# Designing a nanobody against a bacterial nucleotidyltransferase

The target is a bacterial nucleotidyltransferase: MERLRLRYTDAKRALDTLKEILEKPFSIVVRDATIQRFEYTFEALWKFLKEYLKEQEGIISNSPKTCFRDAFSAGLLSEEEAVKFLEMTDDRNMTAHTYNENVAQILYKRINEHSVFMERLMQNIEKKWKLQG

The starting nanobody, numbered sequentially rather than by an antibody scheme: EVQLAESGGGLVEPGGSLRLSCAASGRTSSILLMGWGRQAPGKQRELVATINRAGYALYVDSVKGRFTISRDNAKNTVYLQMNSLKPEDTAVYYCNANYRLYDGGQEESWGQGTQVTVSS

The two are predicted to dock like this:
């Protein structure tokens, strides 16, 4: 329980920083910071989801893609949302290549939509967690 | 010091398919990304698709769902399967690689290009 609360706090804070930078006008500095915030928000979110599934659903998931598929099975994501998170995982794996300006620009254009789905997942977990007590 | 040889261009009707290939040679162990760009007449060259050594790919929106990039690591070859081709896909397609230099910097290589024409 303590570990789950720490993961929740980290994910919530990370998502807040991502939502904050998404309000700023474009510049190369803002773009690069947005990609970095997406990167660490993605990591914090899937680790929170992993801990939630383990502690509250009894499900062991060992990778981001497995976590998102299991979240679908647990009713935390719709089928459409699960597909979006699998795509998001691929985008996360490409963040290492932002030295390529085209890669950076493609990733940047997608991050606002990613943040919307991240927030929905957080809200879905919060709702289900509150109902369980 | 990375050389790229592409093939597979041609003339095809709308709705048709082509498969492009690109073989890399030279310092292939230093390659970080391989991919494809295209340049239509009167336009700037644009990225089409790129794939890293782990097999993760990115596509521009205009080709997502129609084009598939893949790689054969043993042959240092990347492929672009182009399905449901449209006249607006007409362009010279260039193979591209990003690779690591000895000093830790990065460099980009482009192939000679192969013409793809989608026309009835």
């Amino acid at each position: 329980m303590e570990r789950l609360r720490l993961r929740y706090t980290d994910a919530k804070r990370a998502l807040d920083t991502l939502k904050e930078i998404l309000e700023k006008p474009f510049s190369i500095v803002v773009r690069d910071a947005t990609i970095q915030r997406f990167e660490y928000t993605f990591e914090a979110l899937w680790k929170f989801l992993k801990e939630y599934l383990k502690e509250q659903e009894g499900i062991i998931s060992n990778s981001p893609k497995t976590c998102f598929r299991d979240a679908f099975s647990a009713g935390l994501l719709s089928e459409e949302e699960a597909v979006k998170f699998l795509e998001m995982t691929d985008d996360r794996n490409m963040t290492a290549h932002t030295y390529n300006e085209n890669v950076a620009q493609i990733l940047y254009k997608r991050i606002n939509e990613h943040s919307v789905f991240m927030e929905r997942l957080m809200q879905n977990i919060e709702k289900k967690w509150k109902l369980q007590g | 010091e990375v050389q790229l040889a592409e093939s597979g261009g041609g003339l095809v009707e709308p709705g048709g398919s082509l498969r492009l290939s690109c073989a890399a040679s030279g310092r292939t162990s230093s390659i970080l990304l391989m991919g494809w760009g295209r340049q239509a007449p009167g336009k700037q060259r644009e990225l089409v698709a790129t794939i890293n050594r782990a097999g993760y790919a990115l596509y521009v929106d205009s080709v997502k769902g129609r084009f598939t990039i893949s790689r054969d690591n043993a042959k240092n070859t990347v492929y672009l399967q182009m399905n449901s081709l449209k006249p607006e896909d007409t362009a010279v397609y260039y193979c591209n690689a990003n690779y690591r230099l000895y000093d830790g910097g990065q460099e980009e290589s482009w192939g000679q290009g192969t013409q793809v024409t989608v026309s009835s």

All structures and binding effects described here are computed predictions, not measurements.

## The CDR2 and CDR1 contacts

The first candidate changes binder Leu58 to Trp in CDR2, where the leucine rests against target Met94, Val103, Ile106 and Leu107. Bearing this mutation, the binder is predicted to bind far less strongly than the parent sequence, the best design so far. No reliable binding pose emerges, perhaps because the bulky indole cannot fit this hydrophobic patch.

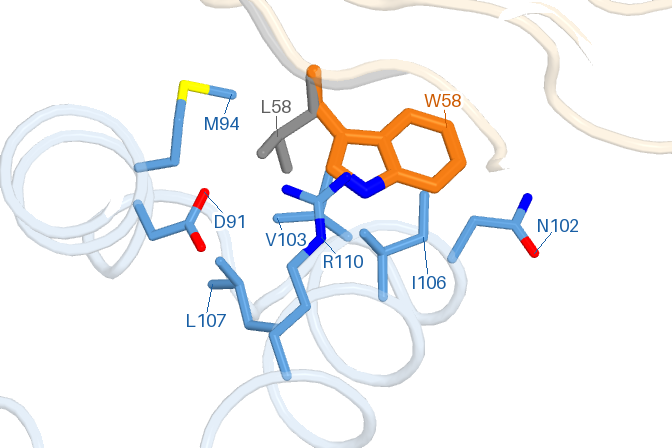
Leu58 to Trp overlaid on the parent's pose, with the old side chain gray, the new one orange and target residues, including Met94, Val103, Ile106 and Leu107, blue. In every panel, a dashed line is a polar contact in that particular model; the text counts only contacts that most of the models share.

Next comes Leu33 to Trp in the binder's CDR1, replacing a leucine that touches target His97 and Tyr99. Assuming the binder acquires it, the complex is expected to be much less stable. The variant cannot be placed with confidence, and a plausible reason is too little room beside the target's rings.

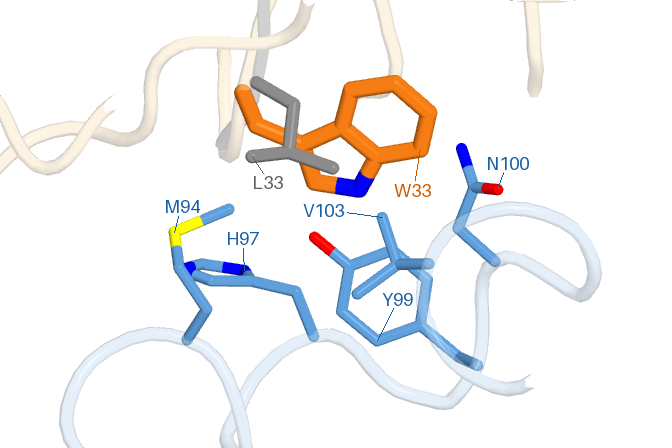
Leu33 to Trp overlaid on the parent's pose, near target His97 and Tyr99.

Another candidate pairs binder Leu33 to Ile, beside those same rings, with Thr50 to Ser in CDR2, where the threonine grazes target Met94 and Val103. Together they are expected to weaken binding greatly. The binding geometry becomes uncertain, and neither mutation can be blamed alone. Both are conservative, which suggests that exact shape matters here.

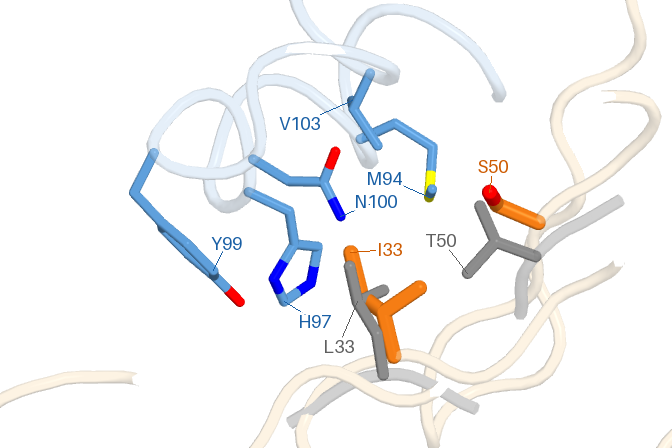
Leu33 to Ile and Thr50 to Ser, with target Met94, His97, Tyr99 and Val103.

Binder Tyr56 to His alters a CDR2 ring lying against target Asp90 and Asn93. The predicted effect on affinity is strongly detrimental. There is no dependable model of the new contacts, but the smaller imidazole may cover this stretch of helix less well.

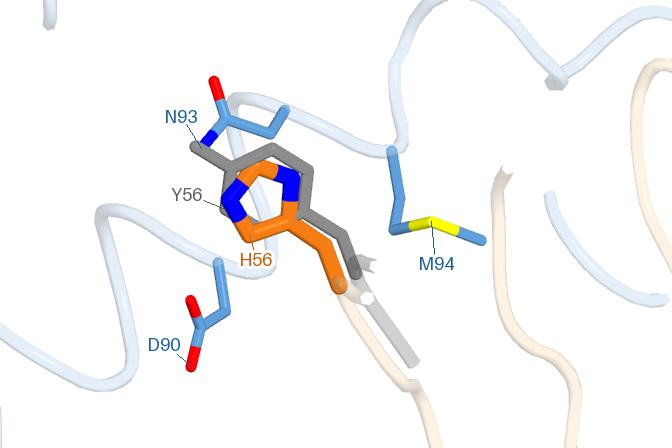
Tyr56 to His, with target Asp90, Asn93 and Met94.

In CDR1, binder Leu32 to Phe replaces a side chain that leans on target Tyr99. Given this mutation, the variant is expected to fall far short of the parent sequence in binding. Its position on the target is unresolved. Aromatic rings can stack, but this large, rigid one may not fit.

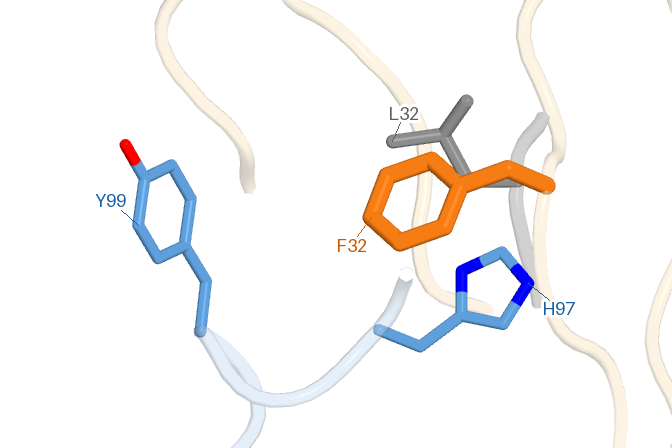
Leu32 to Phe, with target His97 and Tyr99.

## Around target His97, Tyr99 and Asn100

Still working from the starting binder, the next candidate combines Thr50 to Tyr with Gln106 to Thr. Thr50 skims target Met94 and Val103, while Gln106, in CDR3, contacts target Tyr99. With both mutations, the binder is predicted to bind less strongly.

The new Tyr50 sits against target Asn100 and Val103 and hydrogen bonds to Asn100, while binder Asn98 loses its own bond to that residue. Binder Thr106 still reaches target Tyr99. The tyrosine may disturb the existing arrangement, though either mutation could be responsible.

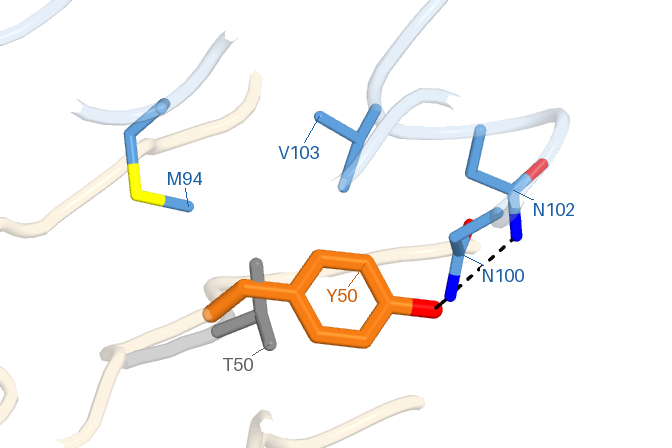
Thr50 to Tyr, with target Met94, Asn100, Asn102 and Val103.

Binder Leu32 to Ile moves the branch point of a side chain touching target Tyr99. If the binder takes this mutation, the modelled complex is less stable. Ile32 only brushes the tyrosine, and binder Asn98 no longer lies against it, so the cost may come from a wider loosening around that ring.

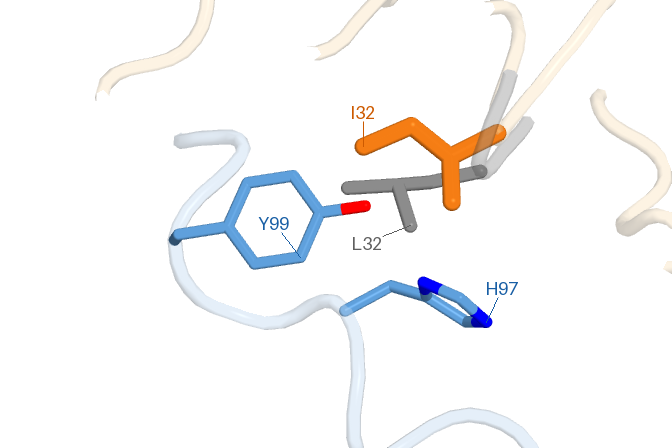
Leu32 to Ile, with target His97 and Tyr99.

Asn52 to Gln and Tyr59 to Phe arrive together in the binder's CDR2. Asn52 contacts target Met94 and His97 and hydrogen bonds to the latter, while Tyr59 bonds through its backbone to target Arg110. The pair is expected to leave binding about as it is, and is not kept. These interactions all survive, probably because glutamine retains the amide and a backbone bond needs no tyrosine hydroxyl.

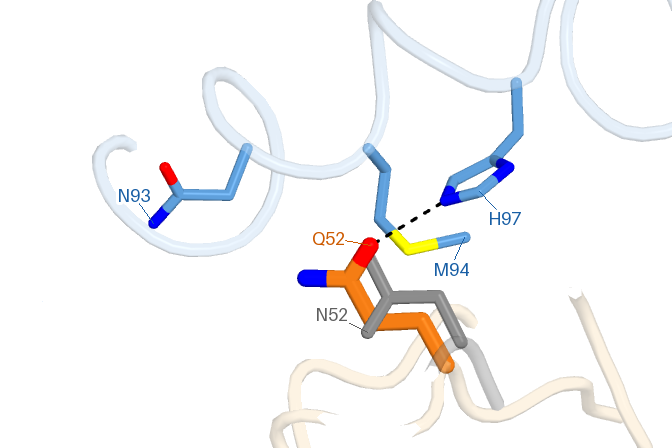
Asn52 to Gln, with target Asn93, Met94 and His97.

Binder Leu32 to His puts a polar ring where the leucine meets target Tyr99. Essentially no effect on affinity is expected, and the parent sequence stays. His32 keeps the contact and adds a hydrogen bond to the tyrosine. Elsewhere, binder Asn52 gains a bond to the backbone of target Asn93, while binder Asn98 loses its bond to target Asn100. The gains and loss may cancel.

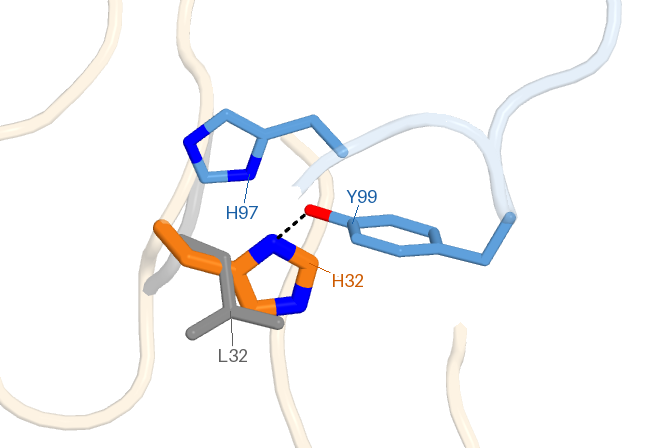
Leu32 to His, with target His97 and Tyr99.

In CDR3, binder Asn98 to His replaces the amide that lies against target Tyr99 and hydrogen bonds to target Asn100. With this mutation, the variant is expected to fall short of the parent sequence in binding. No trustworthy pose is found, but a ring may be awkward in space suited to a compact amide.

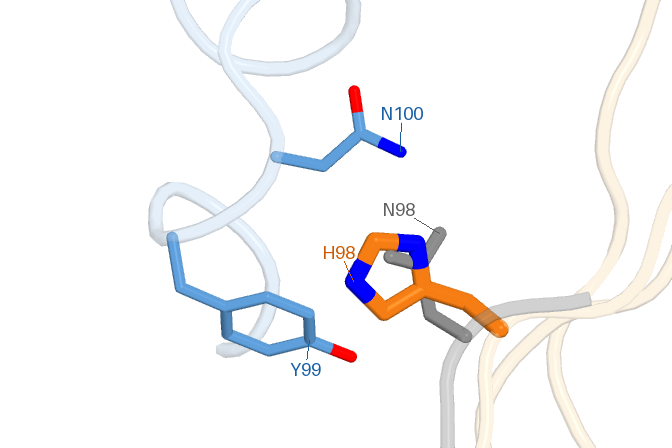
Asn98 to His, with target Tyr99 and Asn100.

## Along the target's helices

The next candidate combines binder Tyr56 to Ser and Leu58 to Val. The tyrosine covers target Asp90 and Asn93, and the leucine meets the hydrophobic patch around target Met94 and Ile106. Carrying both, the binder is predicted to bind far less strongly. Its placement is uncertain. Both side chains shrink, so lost packing is a likely cause, though their shares cannot be separated.

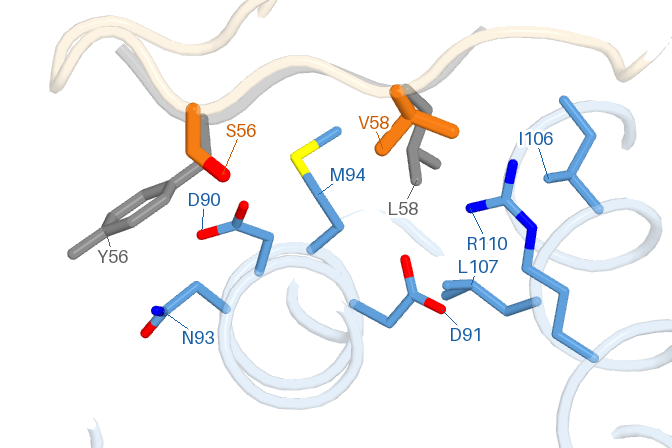
Tyr56 to Ser and Leu58 to Val overlaid on the parent's pose, near target Asp90, Asn93, Met94 and Ile106.

Binder Leu33 to Gly removes a side chain that contacts target His97 and Tyr99. Should the binder acquire it, the complex is predicted to be much less stable, with no well-defined pose. Glycine may leave a gap and loosen CDR1. Since tryptophan also fares badly, the site seems to need a side chain close to leucine in size.

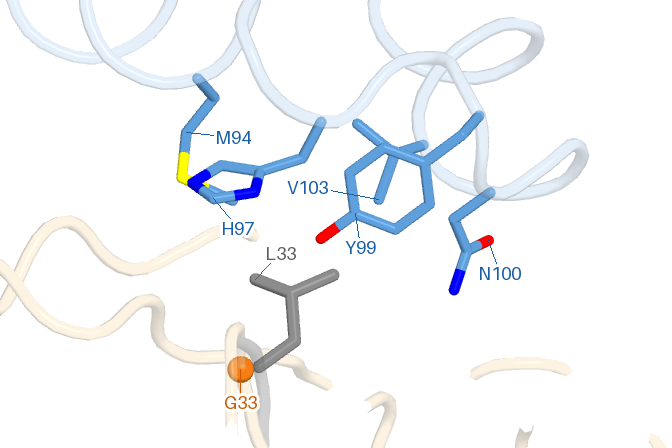
Leu33 to Gly overlaid on the parent's pose, near target His97 and Tyr99.

Binder Tyr59 to Leu changes the CDR2 residue whose backbone hydrogen bonds to target Arg110. It is expected to improve binding, and this candidate becomes the parent sequence. The backbone bond persists and the leucine adds no target contact, so the contacts do not explain the gain.

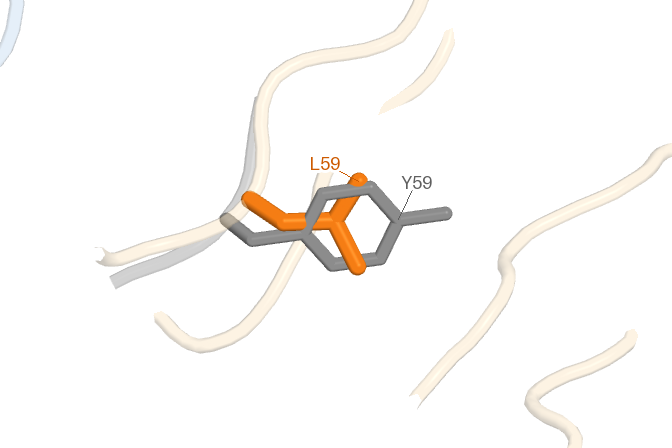
Tyr59 to Leu, with no target residue close enough to be drawn.

## CDR3 and its neighboring loops

On this new parent, binder Gln106 to Tyr changes a CDR3 side chain resting on target Tyr99. The computed effect on affinity is beneficial, and the mutation is carried forward. Tyr106 meets the same target residue, and its ring may offer a broader, less flexible surface than glutamine does.

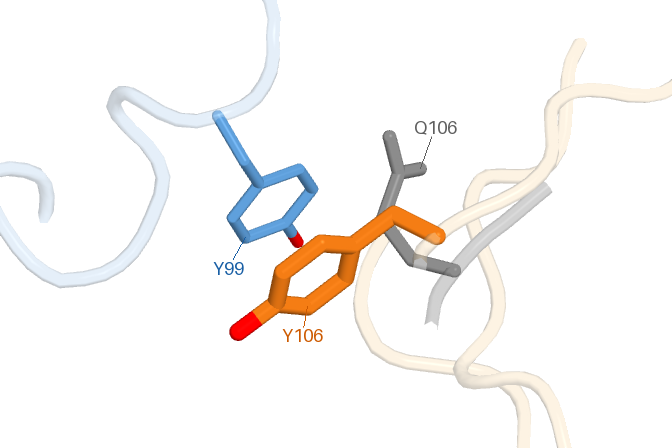
Gln106 to Tyr, with target Tyr99.

Binder Leu32 to Val shortens another neighbor of target Tyr99. Given this mutation, the variant is expected to roughly equal the parent sequence in binding, and it is not retained. Val32 makes only glancing contact with target His97 and Tyr99. Close packing here thus seems dispensable, at least in this parent, and light contact alone may not explain the earlier isoleucine result.

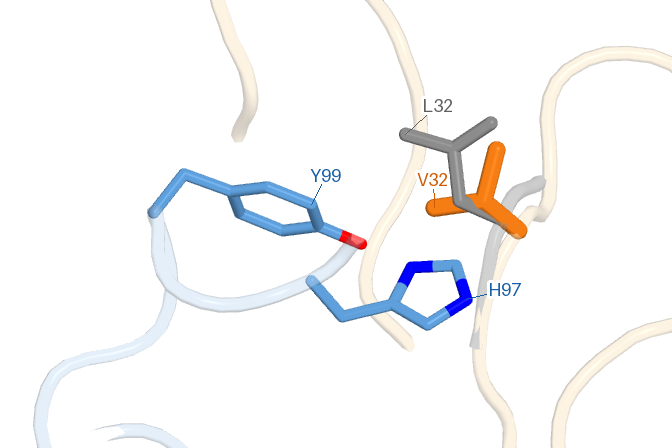
Leu32 to Val, with target His97 and Tyr99.

Another candidate joins binder Ala57 to Leu in CDR2 with Glu107 to Ala in CDR3. Ala57 lightly touches target Asp90 and Met94, while Glu107 has no consistent target contact. Bearing both mutations, the binder is predicted to bind more strongly, and both enter the parent sequence. Leu57 still only grazes the same residues and Ala107 finds no lasting partner, so the contacts neither explain the gain nor show which mutation supplies it.

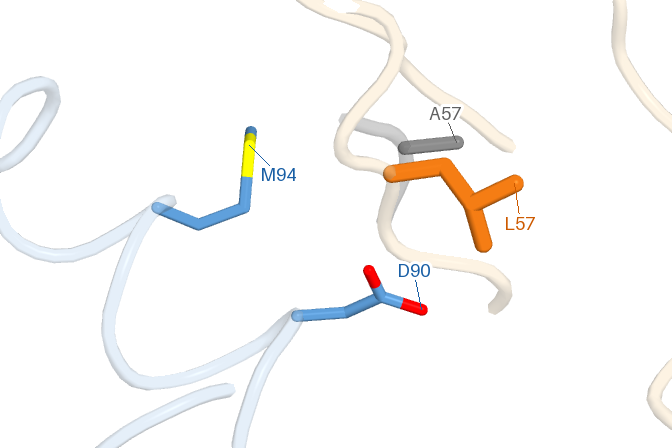
Ala57 to Leu, with target Asp90 and Met94.

Binder Leu57 to Met is then paired with Asn98 to Met. Leu57 brushes target Asp90 and Met94, while Asn98 contacts target Tyr99 and bonds to target Asn100. Assuming the binder acquires both, the modelled complex is far less stable, and the parent sequence stands. No convincing pose emerges. Losing the compact amide at position 98 would fit the histidine result there, but position 57 may contribute.

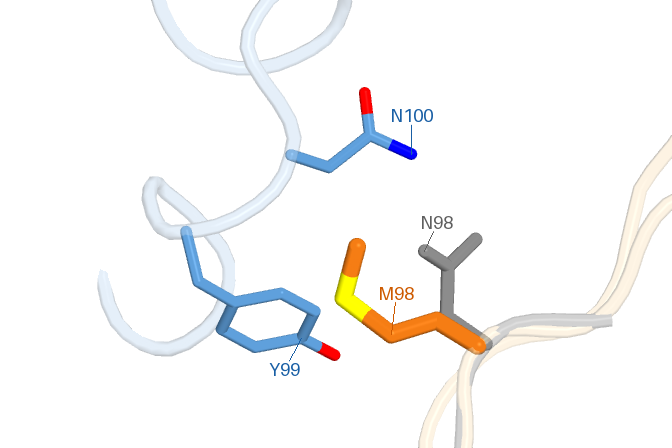
Asn98 to Met overlaid on the parent's pose, near target Tyr99 and Asn100.

Binder Leu33 to Gln comes with Tyr106 to Trp. In the current parent, the leucine rests on target His97 and the tyrosine on target Tyr99. The pair is expected to weaken binding greatly and is dropped. The variant has no clear placement. Every earlier candidate replacing Leu33 also fares poorly, which makes the polar glutamine a suspect, although the larger tryptophan cannot be ruled out.

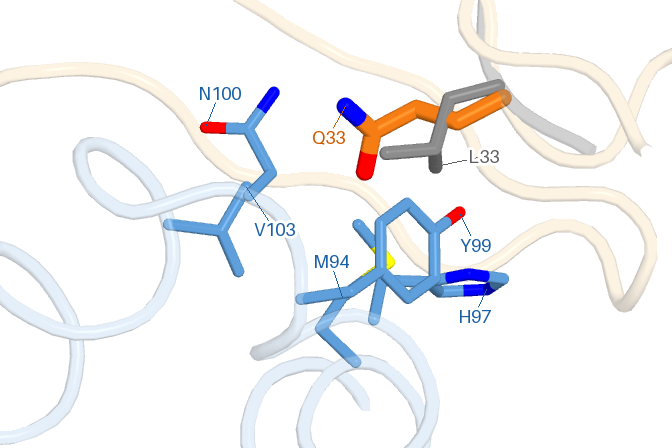
Leu33 to Gln overlaid on the parent's pose, near target Met94, His97 and Tyr99.

## The whole interface

The best design carries Ala57 to Leu, Tyr59 to Leu, Gln106 to Tyr and Glu107 to Ala: EVQLAESGGGLVEPGGSLRLSCAASGRTSSILLMGWGRQAPGKQRELVATINRAGYLLLVDSVKGRFTISRDNAKNTVYLQMNSLKPEDTAVYYCNANYRLYDGGYAESWGQGTQVTVSS

It is predicted to bind far better than the starting nanobody, with moderate confidence in the modelled interface. Binder Val60 now contacts target Ile106, and binder Asp61 forms a salt bridge with target Arg110, though neither contact can be traced to a single mutation.

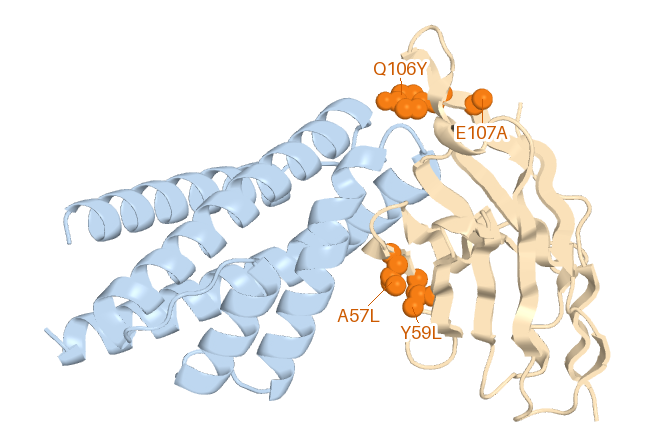
The final complex, with the target pale blue, the binder pale orange and side chains that differ from the start as orange spheres.

## What this target wants from a binder

Along the target's helices, the predictions favor a medium-sized hydrophobic side chain, leucine, at binder position 58 against target Met94, Val103 and Ile106. They also favor tyrosine at binder position 56 over target Asp90 and Asn93, and leucine at 33 against target His97. An amide at binder position 52 hydrogen bonds to that histidine, and either asparagine or glutamine appears to serve. The framework adds contacts not tested by mutation, including binder Leu47 against target Asn102 and Ile106, and a salt bridge from binder Lys64 to target Glu87.

At the target's Tyr99 and Asn100 loop, the predictions favor a compact asparagine at binder position 98 and tyrosine at 106. Binder position 32 is more permissive, accepting leucine, histidine or valine, but not phenylalanine or isoleucine.

The changes to avoid, by these predictions, are replacing binder Leu33 or Asn98, shrinking Tyr56, and putting tryptophan at 58. Apart from Tyr106, the favored changes involve binder side chains with little target contact: leucine at 59, and leucine at 57 together with alanine at 107.